# Fitting a nanobody to the helices of a RelE/ParE toxin

How does a protein grip a surface that is both oily and charged? Hydrophobic side chains favor being covered, but a charged group gives up its water at a cost unless it finds a partner. Our target, a bacterial type II toxin-antitoxin system toxin of the RelE/ParE family, presents both kinds of side chain on one largely helical face.

The target sequence is: MKYKILRTDKAEEQLREIIFYIADDSGDIDIALGYLDKIETAINRLQEFPESGSVPRYSILKKQGYRVVIVERHLVFYKINEADKLVIIYAIVDGRREYRNLI

Our starting nanobody is: QVQLVESGGGLVQPGGSLRLSCAASGFTFSDYNMAWFRQAPGKEREGVSWLISSVLLTTYVDSVKDRFTISRHNANNTVYLQMNMLKPEDTAIYYCAARKRYGRPKSQSGVAYWGQGTQVTVSS

The predicted pose of the binder on its target:
Amino acid sequence: MKYKILRTDKAEEQLREIIFYIADDSGDIDIALGYLDKIETAINRLQEFPESGSVPRYSILKKQGYRVVIVERHLVFYKINEADKLVIIYAIVDGRREYRNLI
Amino acid sequence: QVQLVESGGGLVQPGGSLRLSCAASGFTFSDYNMAWFRQAPGKEREGVSWLISSVLLTTYVDSVKDRFTISRHNANNTVYLQMNMLKPEDTAIYYCAARKRYGRPKSQSGVAYWGQGTQVTVSS
Repeated sequence: MKYKILRTDKAEEQLREIIFYIADDSGDIDIALGYLDKIETAINRLQEFPESGSVPRYSILKKQGYRVVIVERHLVFYKINEADKLVIIYAIVDGRREYRNLI
Repeated sequence: QVQLVESGGGLVQPGGSLRLSCAASGFTFSDYNMAWFRQAPGKEREGVSWLISSVLLTTYVDSVKDRFTISRHNANNTVYLQMNMLKPEDTAIYYCAARKRYGRPKSQSGVAYWGQGTQVTVSS
């Protein structure tokens, strides 16, 4: 059974910011593309295994129905819509920052 | 049905310019990253330029850096390759490619769809 992956505009913008930062900081676009591949691969796995993510650390996010995938230092927050067989990516944030307001 | 149709190839003198176009239909750009590959006679197909649309990054093989520019025009689902300062070594069939968002970003194995190719010949 395969779920369709949808991404919010916010999640896409956050991903762009992360990848641009890595490219700028490292001075090597291939390092940034490698990191992008790790995130995209983790997201792609959710098509087959939508429930493979973890329960969020904060109870408010858990109550809102979020699940999370950890990729290196970043958290990918998503929800599962079982009725429509969708996985919706809501946010991609740095796990070391205060991220609750970024979701 | 995904289709990629290249155009703009031809014969050009060394130092000249060409612009290749890749008209894409049957897909949503947010689902794919675009690339140009080329294959010279007797050689393996090699990557030339990559447009990672989701993050708006472009990259190039070293041999064409600063001479080639990949771009996208969203309104008409078209990807371009502007080729300047052309050299005889650039002679090849050029292929447009649509890649899934995951997998090794530059590899040929990540290509989901290929165009039929357009010939570029750089010769006196």

Nothing here is measured: every structure and every effect on binding is a computed prediction. Residues are numbered sequentially along each chain, without an antibody numbering scheme.

Two binder loops share the starting interface. In CDR2, V55 rests against target L15, R16, I19 and L36, while L57 covers target F20 and I29. In CDR3, R101 forms salt bridges with target E12 and E40, the G103 backbone hydrogen-bonds to target D37, and K106 pairs with target D30. Each variant is built on the best design so far and compared with it, and its substitutions carry forward only if it improves on that design.

## The CDR2 and CDR3 footprint

We begin with I52L, Y102K and R104T, and the result is predicted to be a far looser binder than the starting design. Binder Y102 lies against target E40 and N44 before the change, whereas I52 and R104 only graze the toxin. Afterward, the model finds no reliable placement. Losing the aromatic ring may matter, but we cannot separate the three substitutions.

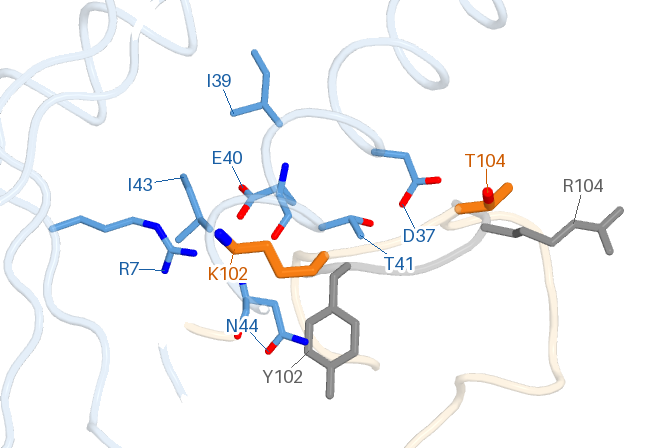
Y102K and R104T are overlaid on the earlier pose near target D37, E40 and N44, with old side chains gray, new ones orange and target residues blue. Throughout, dashed lines are the polar contacts of just the one model drawn; the text goes by what most predictions agree on, which may be fewer bonds.

According to the prediction, the S54L, L57F and Y102G variant binds better than the starting design. Where serine hardly reached the target, binder L54 nestles against target L15, R16 and L36 and makes a backbone hydrogen bond to R16. Binder F57 keeps target F20 and I29 and adds A23 and L33, while G102 gives up most of the tyrosine's contact.

The neighbors adjust too. Binder I52 now meets target L33, V55 trades target L36 for F20, T59 trades target I29 for a hydrogen bond to D30, and L56 leaves target R16. Fuller hydrophobic coverage plausibly explains the gain, and we carry all three substitutions forward.

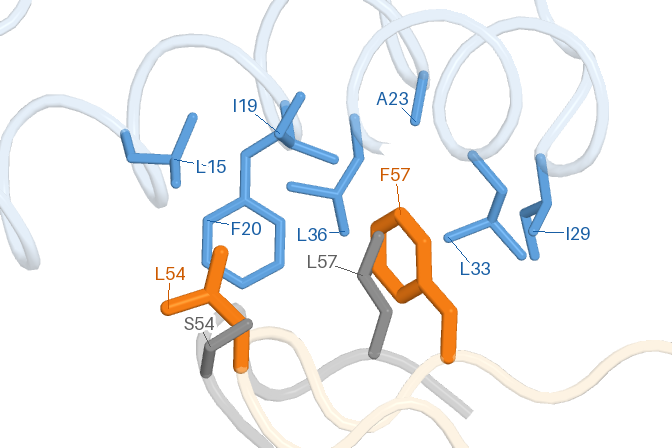
L57F and S54L appear with target L15, I19, F20, A23, I29, L33 and L36.

Note that L54E, R101G and G103Q are expected to weaken the complex greatly. A carboxylate replaces the leucine beside target L15 and L36, glycine removes the arginine that pairs with target E12 and E40, and glutamine adds bulk near target D37. Any of these could explain why no convincing complex emerges.

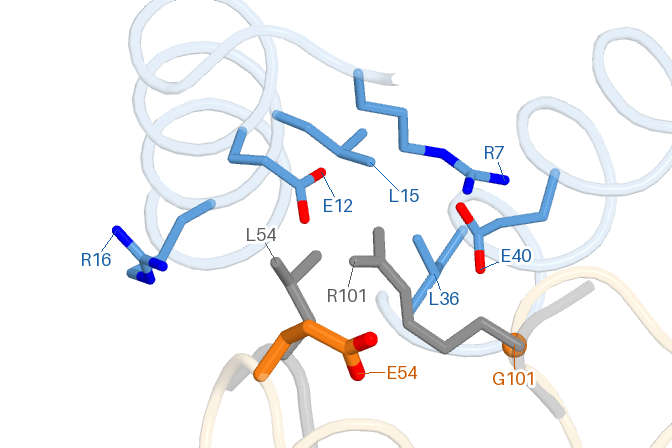
R101G and L54E are overlaid on the earlier pose near target E12, L15, L36 and E40.

Next come P105F and G110A, which give a far looser binder in the model. Binder P105 rests on target D37, G110 has no lasting contact, and the variant has no dependable pose. Replacing proline with a large aromatic group may reshape CDR3, though the alanine could also contribute.

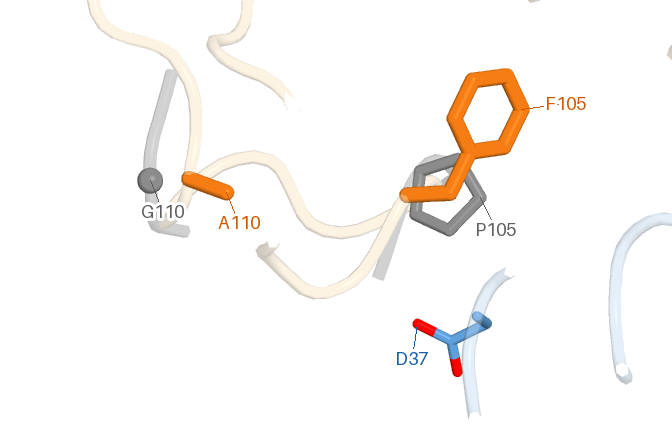
P105F and G110A are overlaid on the earlier pose, with target D37.

## In and around the hydrophobic patch

The prediction has the F29I and Q108L variant binding better than the best design so far. Neither binder position, 29 in CDR1 or 108 in CDR3, holds a steady contact before or after, and binder P105 eases away from target D37. The contacts do not explain this gain. Both substitutions stay.

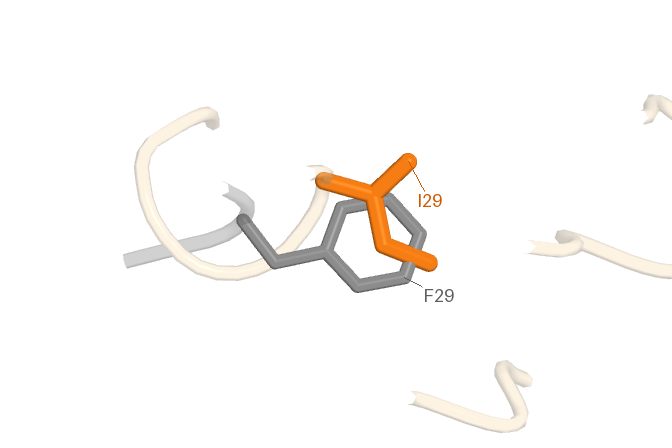
The binder's F29I is shown, with no target residue close enough to draw.

With F57K and G103R, we expect a much weaker complex, and the model cannot settle on a pose. Lysine brings a charge to where the binder's ring covers target F20, A23, I29 and L33, all nonpolar. Arginine might seem a natural partner for nearby target D37, but it needs far more room than glycine.

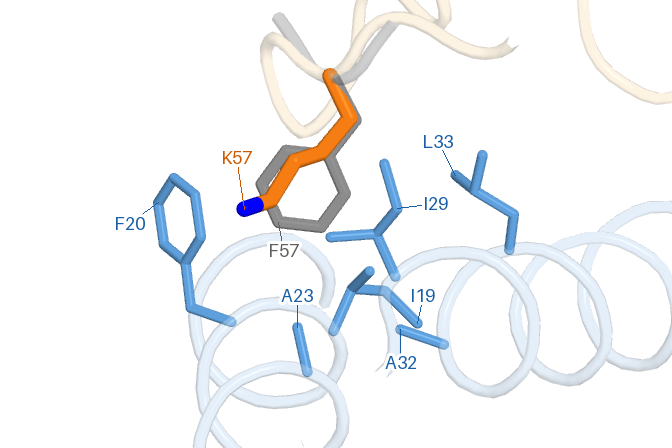
F57K is overlaid on the earlier pose among target F20, A23, I29 and L33.

Now we evaluate L54S, F57L and G102Y, and the predicted binding is far looser. These restore the starting residues at all three positions, and the placement becomes uncertain. That agrees with the idea that binder L54 and F57 supply useful hydrophobic coverage, although the three again change together.

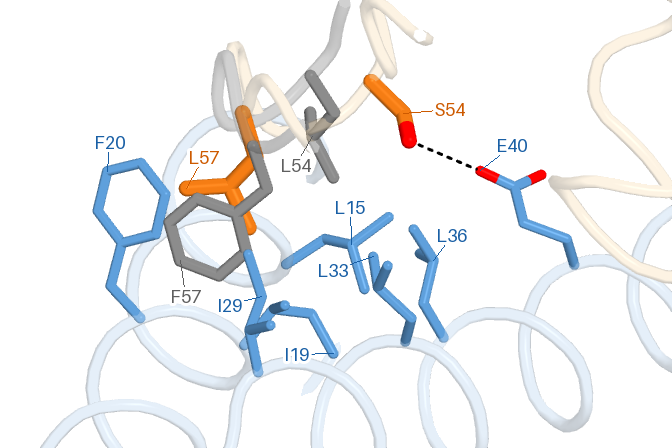
F57L and L54S appear with target L15, F20, I29, L33 and L36.

According to the model, the L54S, G102Y and R104S variant binds far worse. Binder G102 and R104 only brush the target, so the clearest loss is the leucine against target L15, R16 and L36. Binder F57 remains, yet it is not enough here to secure a pose.

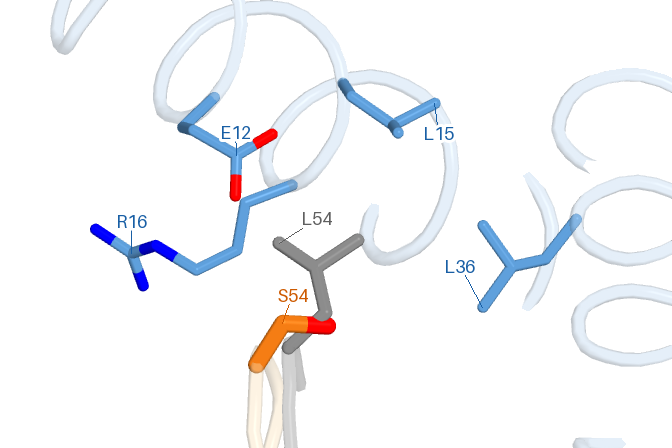
L54S is overlaid on the earlier pose beside target E12, L15, R16 and L36.

Together, L54Y, F57L and T59Q are expected to weaken the complex sharply, leaving no trustworthy pose. The side chain facing target L15 grows, the one facing target F20 shrinks, and the threonine that hydrogen-bonds to target D30 is replaced. The fit of CDR2 may suffer at several points.

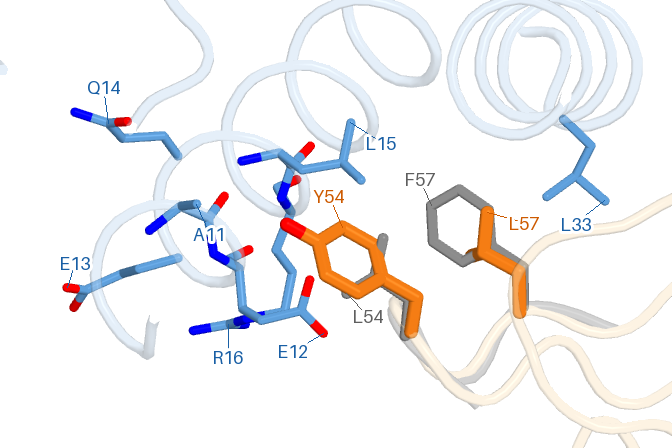
L54Y and F57L are overlaid on the earlier pose near target E12, L15, R16 and L33.

## The acidic edge and the neighboring CDR2 contacts

We turn to T58I, G102L and P105N, and the computed result is a far looser binder. The original residues make only glancing contact: T58 with target I29, G102 with target E40 and N44, and P105 with target D37. The variant cannot be placed reliably. Since glycine and proline strongly influence backbone shape, an altered loop is one possible cause.

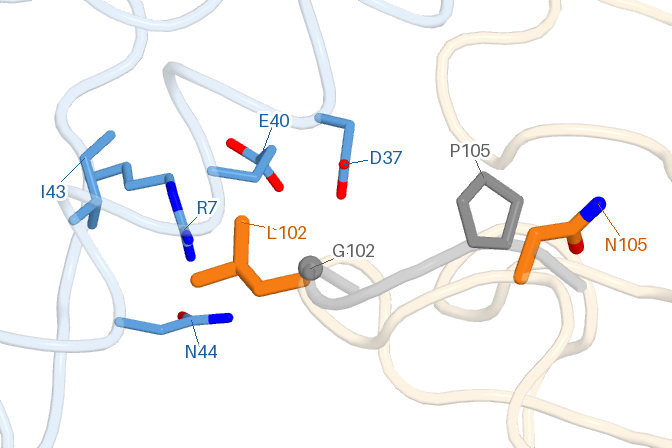
G102L and P105N are overlaid on the earlier pose near target D37, E40 and N44.

By the prediction, G103S alone makes the nanobody bind far worse. The glycine sits lightly against target D37, T41 and N44, and with serine the pose is no longer well defined. Perhaps there is no room for a side chain, or the loop needs backbone angles that favor glycine. Even a residue with little contact can matter greatly.

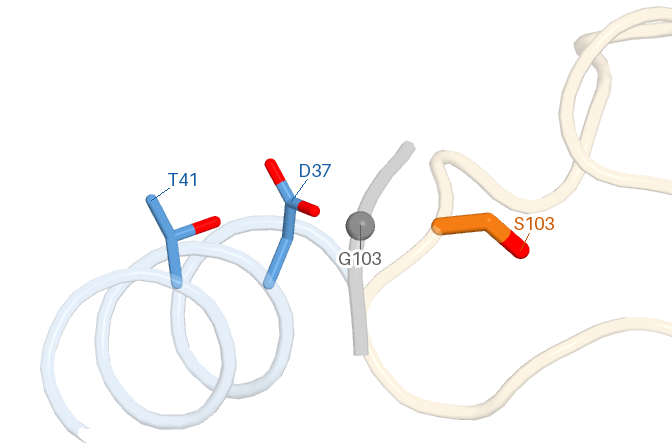
G103S appears beside target D37 and T41.

Notice that L54I, V55P and R101H are expected to weaken the complex. The nanobody adopts a different pose, in which I54 loses target L15 and R16 and only skims L36. Binder P55 keeps target R16 and I19 but exchanges F20 for L36. Binder H101 holds no steady contact, so the salt bridges to target E12 and E40 and a backbone hydrogen bond to N44 are gone. Histidine, shorter and mostly neutral, is probably a poor substitute for arginine here.

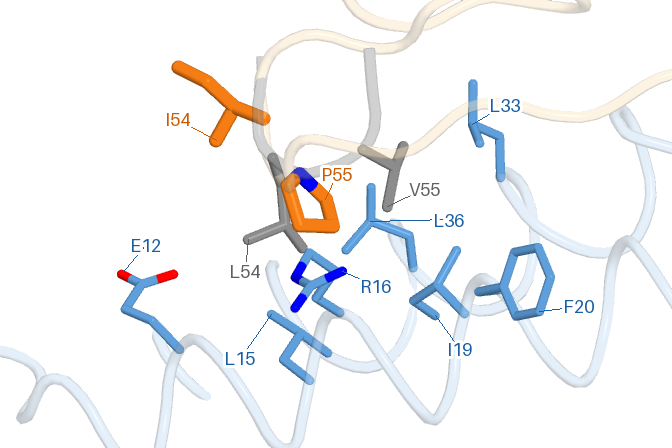
V55P and L54I appear with target L15, R16, I19, F20 and L36.

The substitutions under evaluation now are L54P, V55F and G103S, and they yield a far looser binder in the model, with no clear pose. Proline constrains the backbone beside target L15, and phenylalanine may crowd target R16, I19 and F20. But G103S does comparable damage alone, so we learn little about the other two.

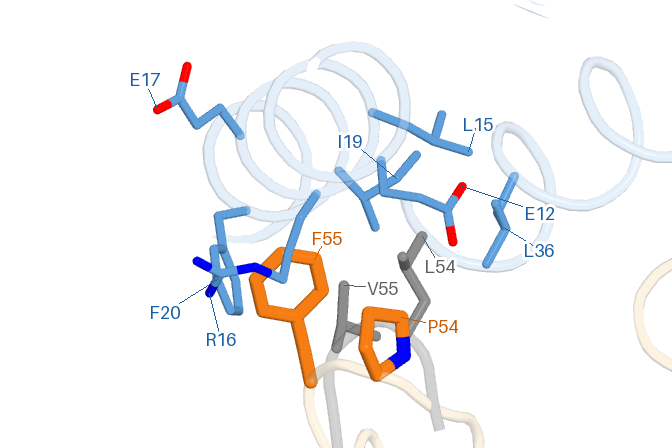
V55F and L54P are overlaid on the earlier pose near target L15, R16, I19 and F20.

## The flanks of CDR3 and the center of CDR2

According to the prediction, the K106H variant binds far worse. Although binder K106 pairs with target D30 in the starting design, it has no persistent contact in the best design so far, and histidine makes none either. The changes appear elsewhere: binder V55 loses target R16 and I19, F57 loses target F20, and binder K100 approaches the like charge of target K2. The effect seems indirect, perhaps through how the nanobody sits.

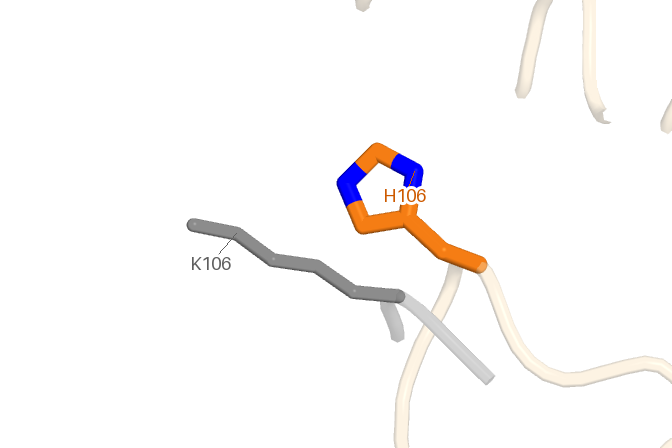
K106H is shown, with no target residue near enough to draw.

We expect F57I, G102D and P105K to weaken the complex severely, and no reliable arrangement is found. Isoleucine is hydrophobic but may not span target F20, A23, I29 and L33 as the ring does. Aspartate could repel target E40, and lysine removes the proline's restraint near target D37. Their separate effects are unknown.

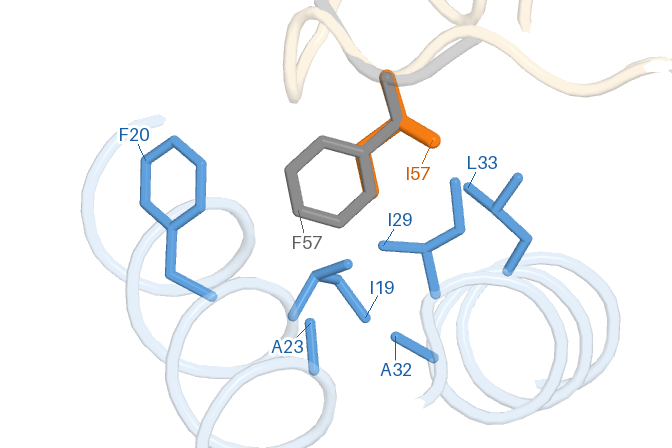
F57I is overlaid on the earlier pose among target F20, A23, I29 and L33.

Here it is L54Y alone that we evaluate, and the predicted binder is far looser. Leucine fits against target L15, R16 and L36, whereas tyrosine leaves the model without a credible pose. Its long, rigid ring and polar tip probably do not suit that space.

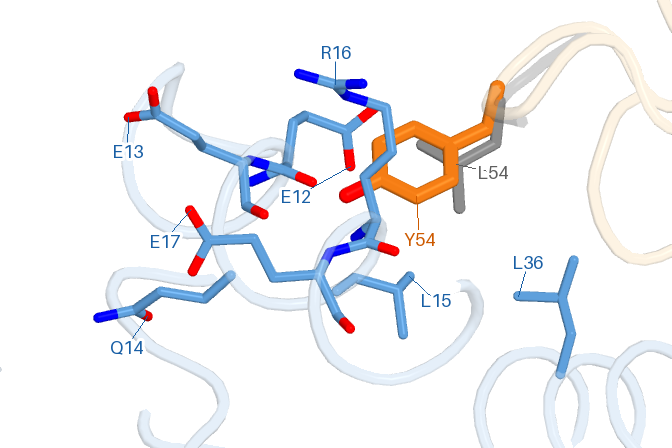
L54Y is overlaid on the earlier pose beside target E12, L15, R16 and L36.

In the prediction, the L54S variant binds far worse, again with an uncertain placement. Small, polar serine presumably leaves target L15 and L36 poorly covered. This single reversal shows that the leucine itself matters in the best design so far.

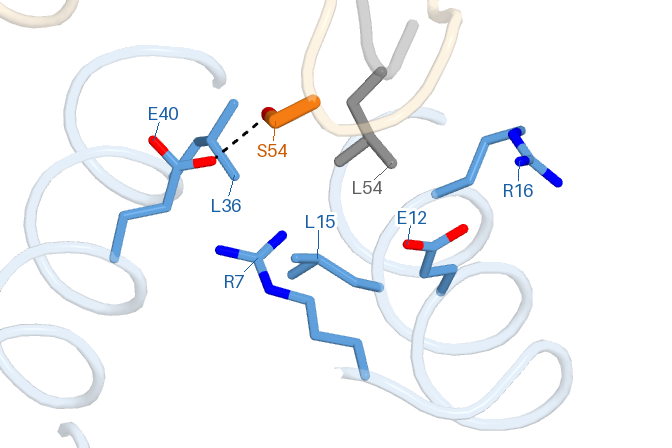
L54S appears with target E12, L15, R16 and L36.

Note that K100G is expected to strengthen the complex. Neither lysine nor glycine has a steady target contact, so direct interactions offer no explanation. Removing a positive charge or freeing the backbone next to binder R101 might help, but both ideas are conjecture. We keep K100G.

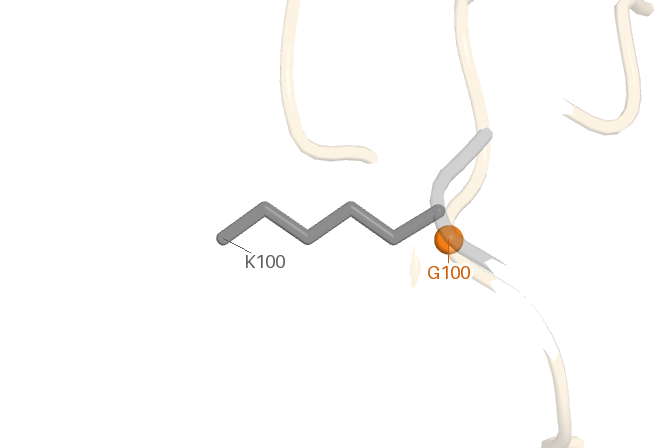
K100G is shown, with no target residue close enough to draw.

With L54I under evaluation, the model gives a looser binder than the best design so far. Isoleucine keeps the contacts with target L15 and L36 and the backbone hydrogen bond to R16, but no longer packs against R16. The two side chains are isomers, so the position of the branch, and hence shape, is the likely difference.

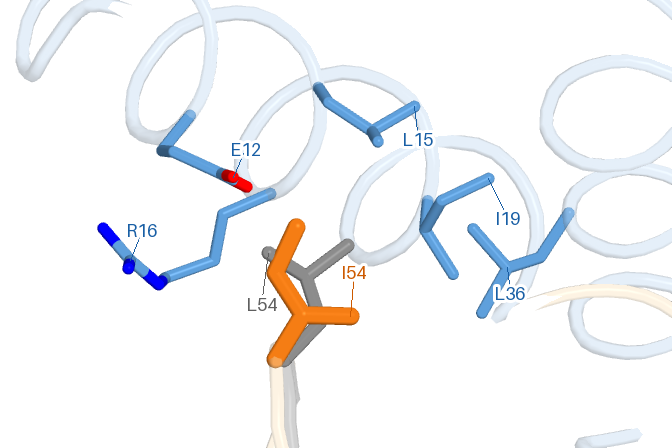
L54I appears with target L15, R16, I19 and L36.

## The whole interface

The best design overall carries F29I, S54L, L57F, K100G, Y102G and Q108L. It is predicted to bind far better than the starting nanobody, and the model is confident about its interface.

Its sequence is: QVQLVESGGGLVQPGGSLRLSCAASGFTISDYNMAWFRQAPGKEREGVSWLISLVLFTTYVDSVKDRFTISRHNANNTVYLQMNMLKPEDTAIYYCAARGRGGRPKSLSGVAYWGQGTQVTVSS

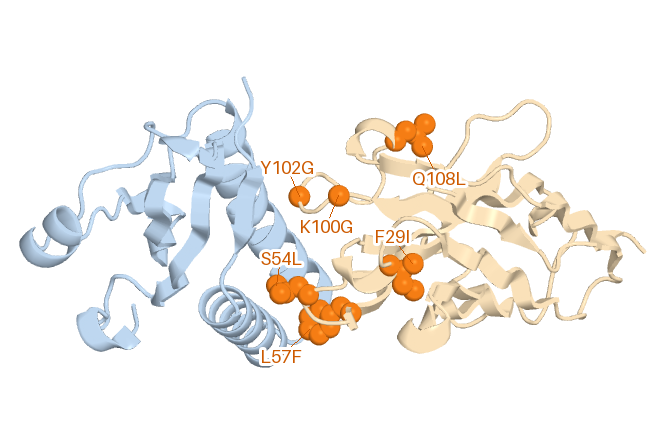
The whole final complex shows the target in pale blue and the binder in pale orange, with side chains that differ from the start as orange spheres.

So what does this target want? In the binder's CDR2, the predictions favor well-fitted hydrophobic side chains: leucine at 54 against target L15, R16 and L36, valine at 55 against target R16, I19 and F20, and phenylalanine at 57 across target F20, A23, I29 and L33. Binder I52 and T59 add contact with target L33, and T59 hydrogen-bonds to target D30. The evidence is cleanest at 54, where serine, tyrosine and isoleucine each fall short as single substitutions.

In CDR3, the predictions favor glycine at 103, whose backbone hydrogen-bonds to target D37. They also favor arginine at 101, which pairs with target E12 and E40 despite the nearby positive charge of target R7, though it is only ever replaced alongside other residues. Away from direct contact, they prefer glycine at binder position 100 and lysine at 106.

What the predictions suggest avoiding is charge on the hydrophobic patch, a change of size or branching at binder position 54, and even a small side chain at 103.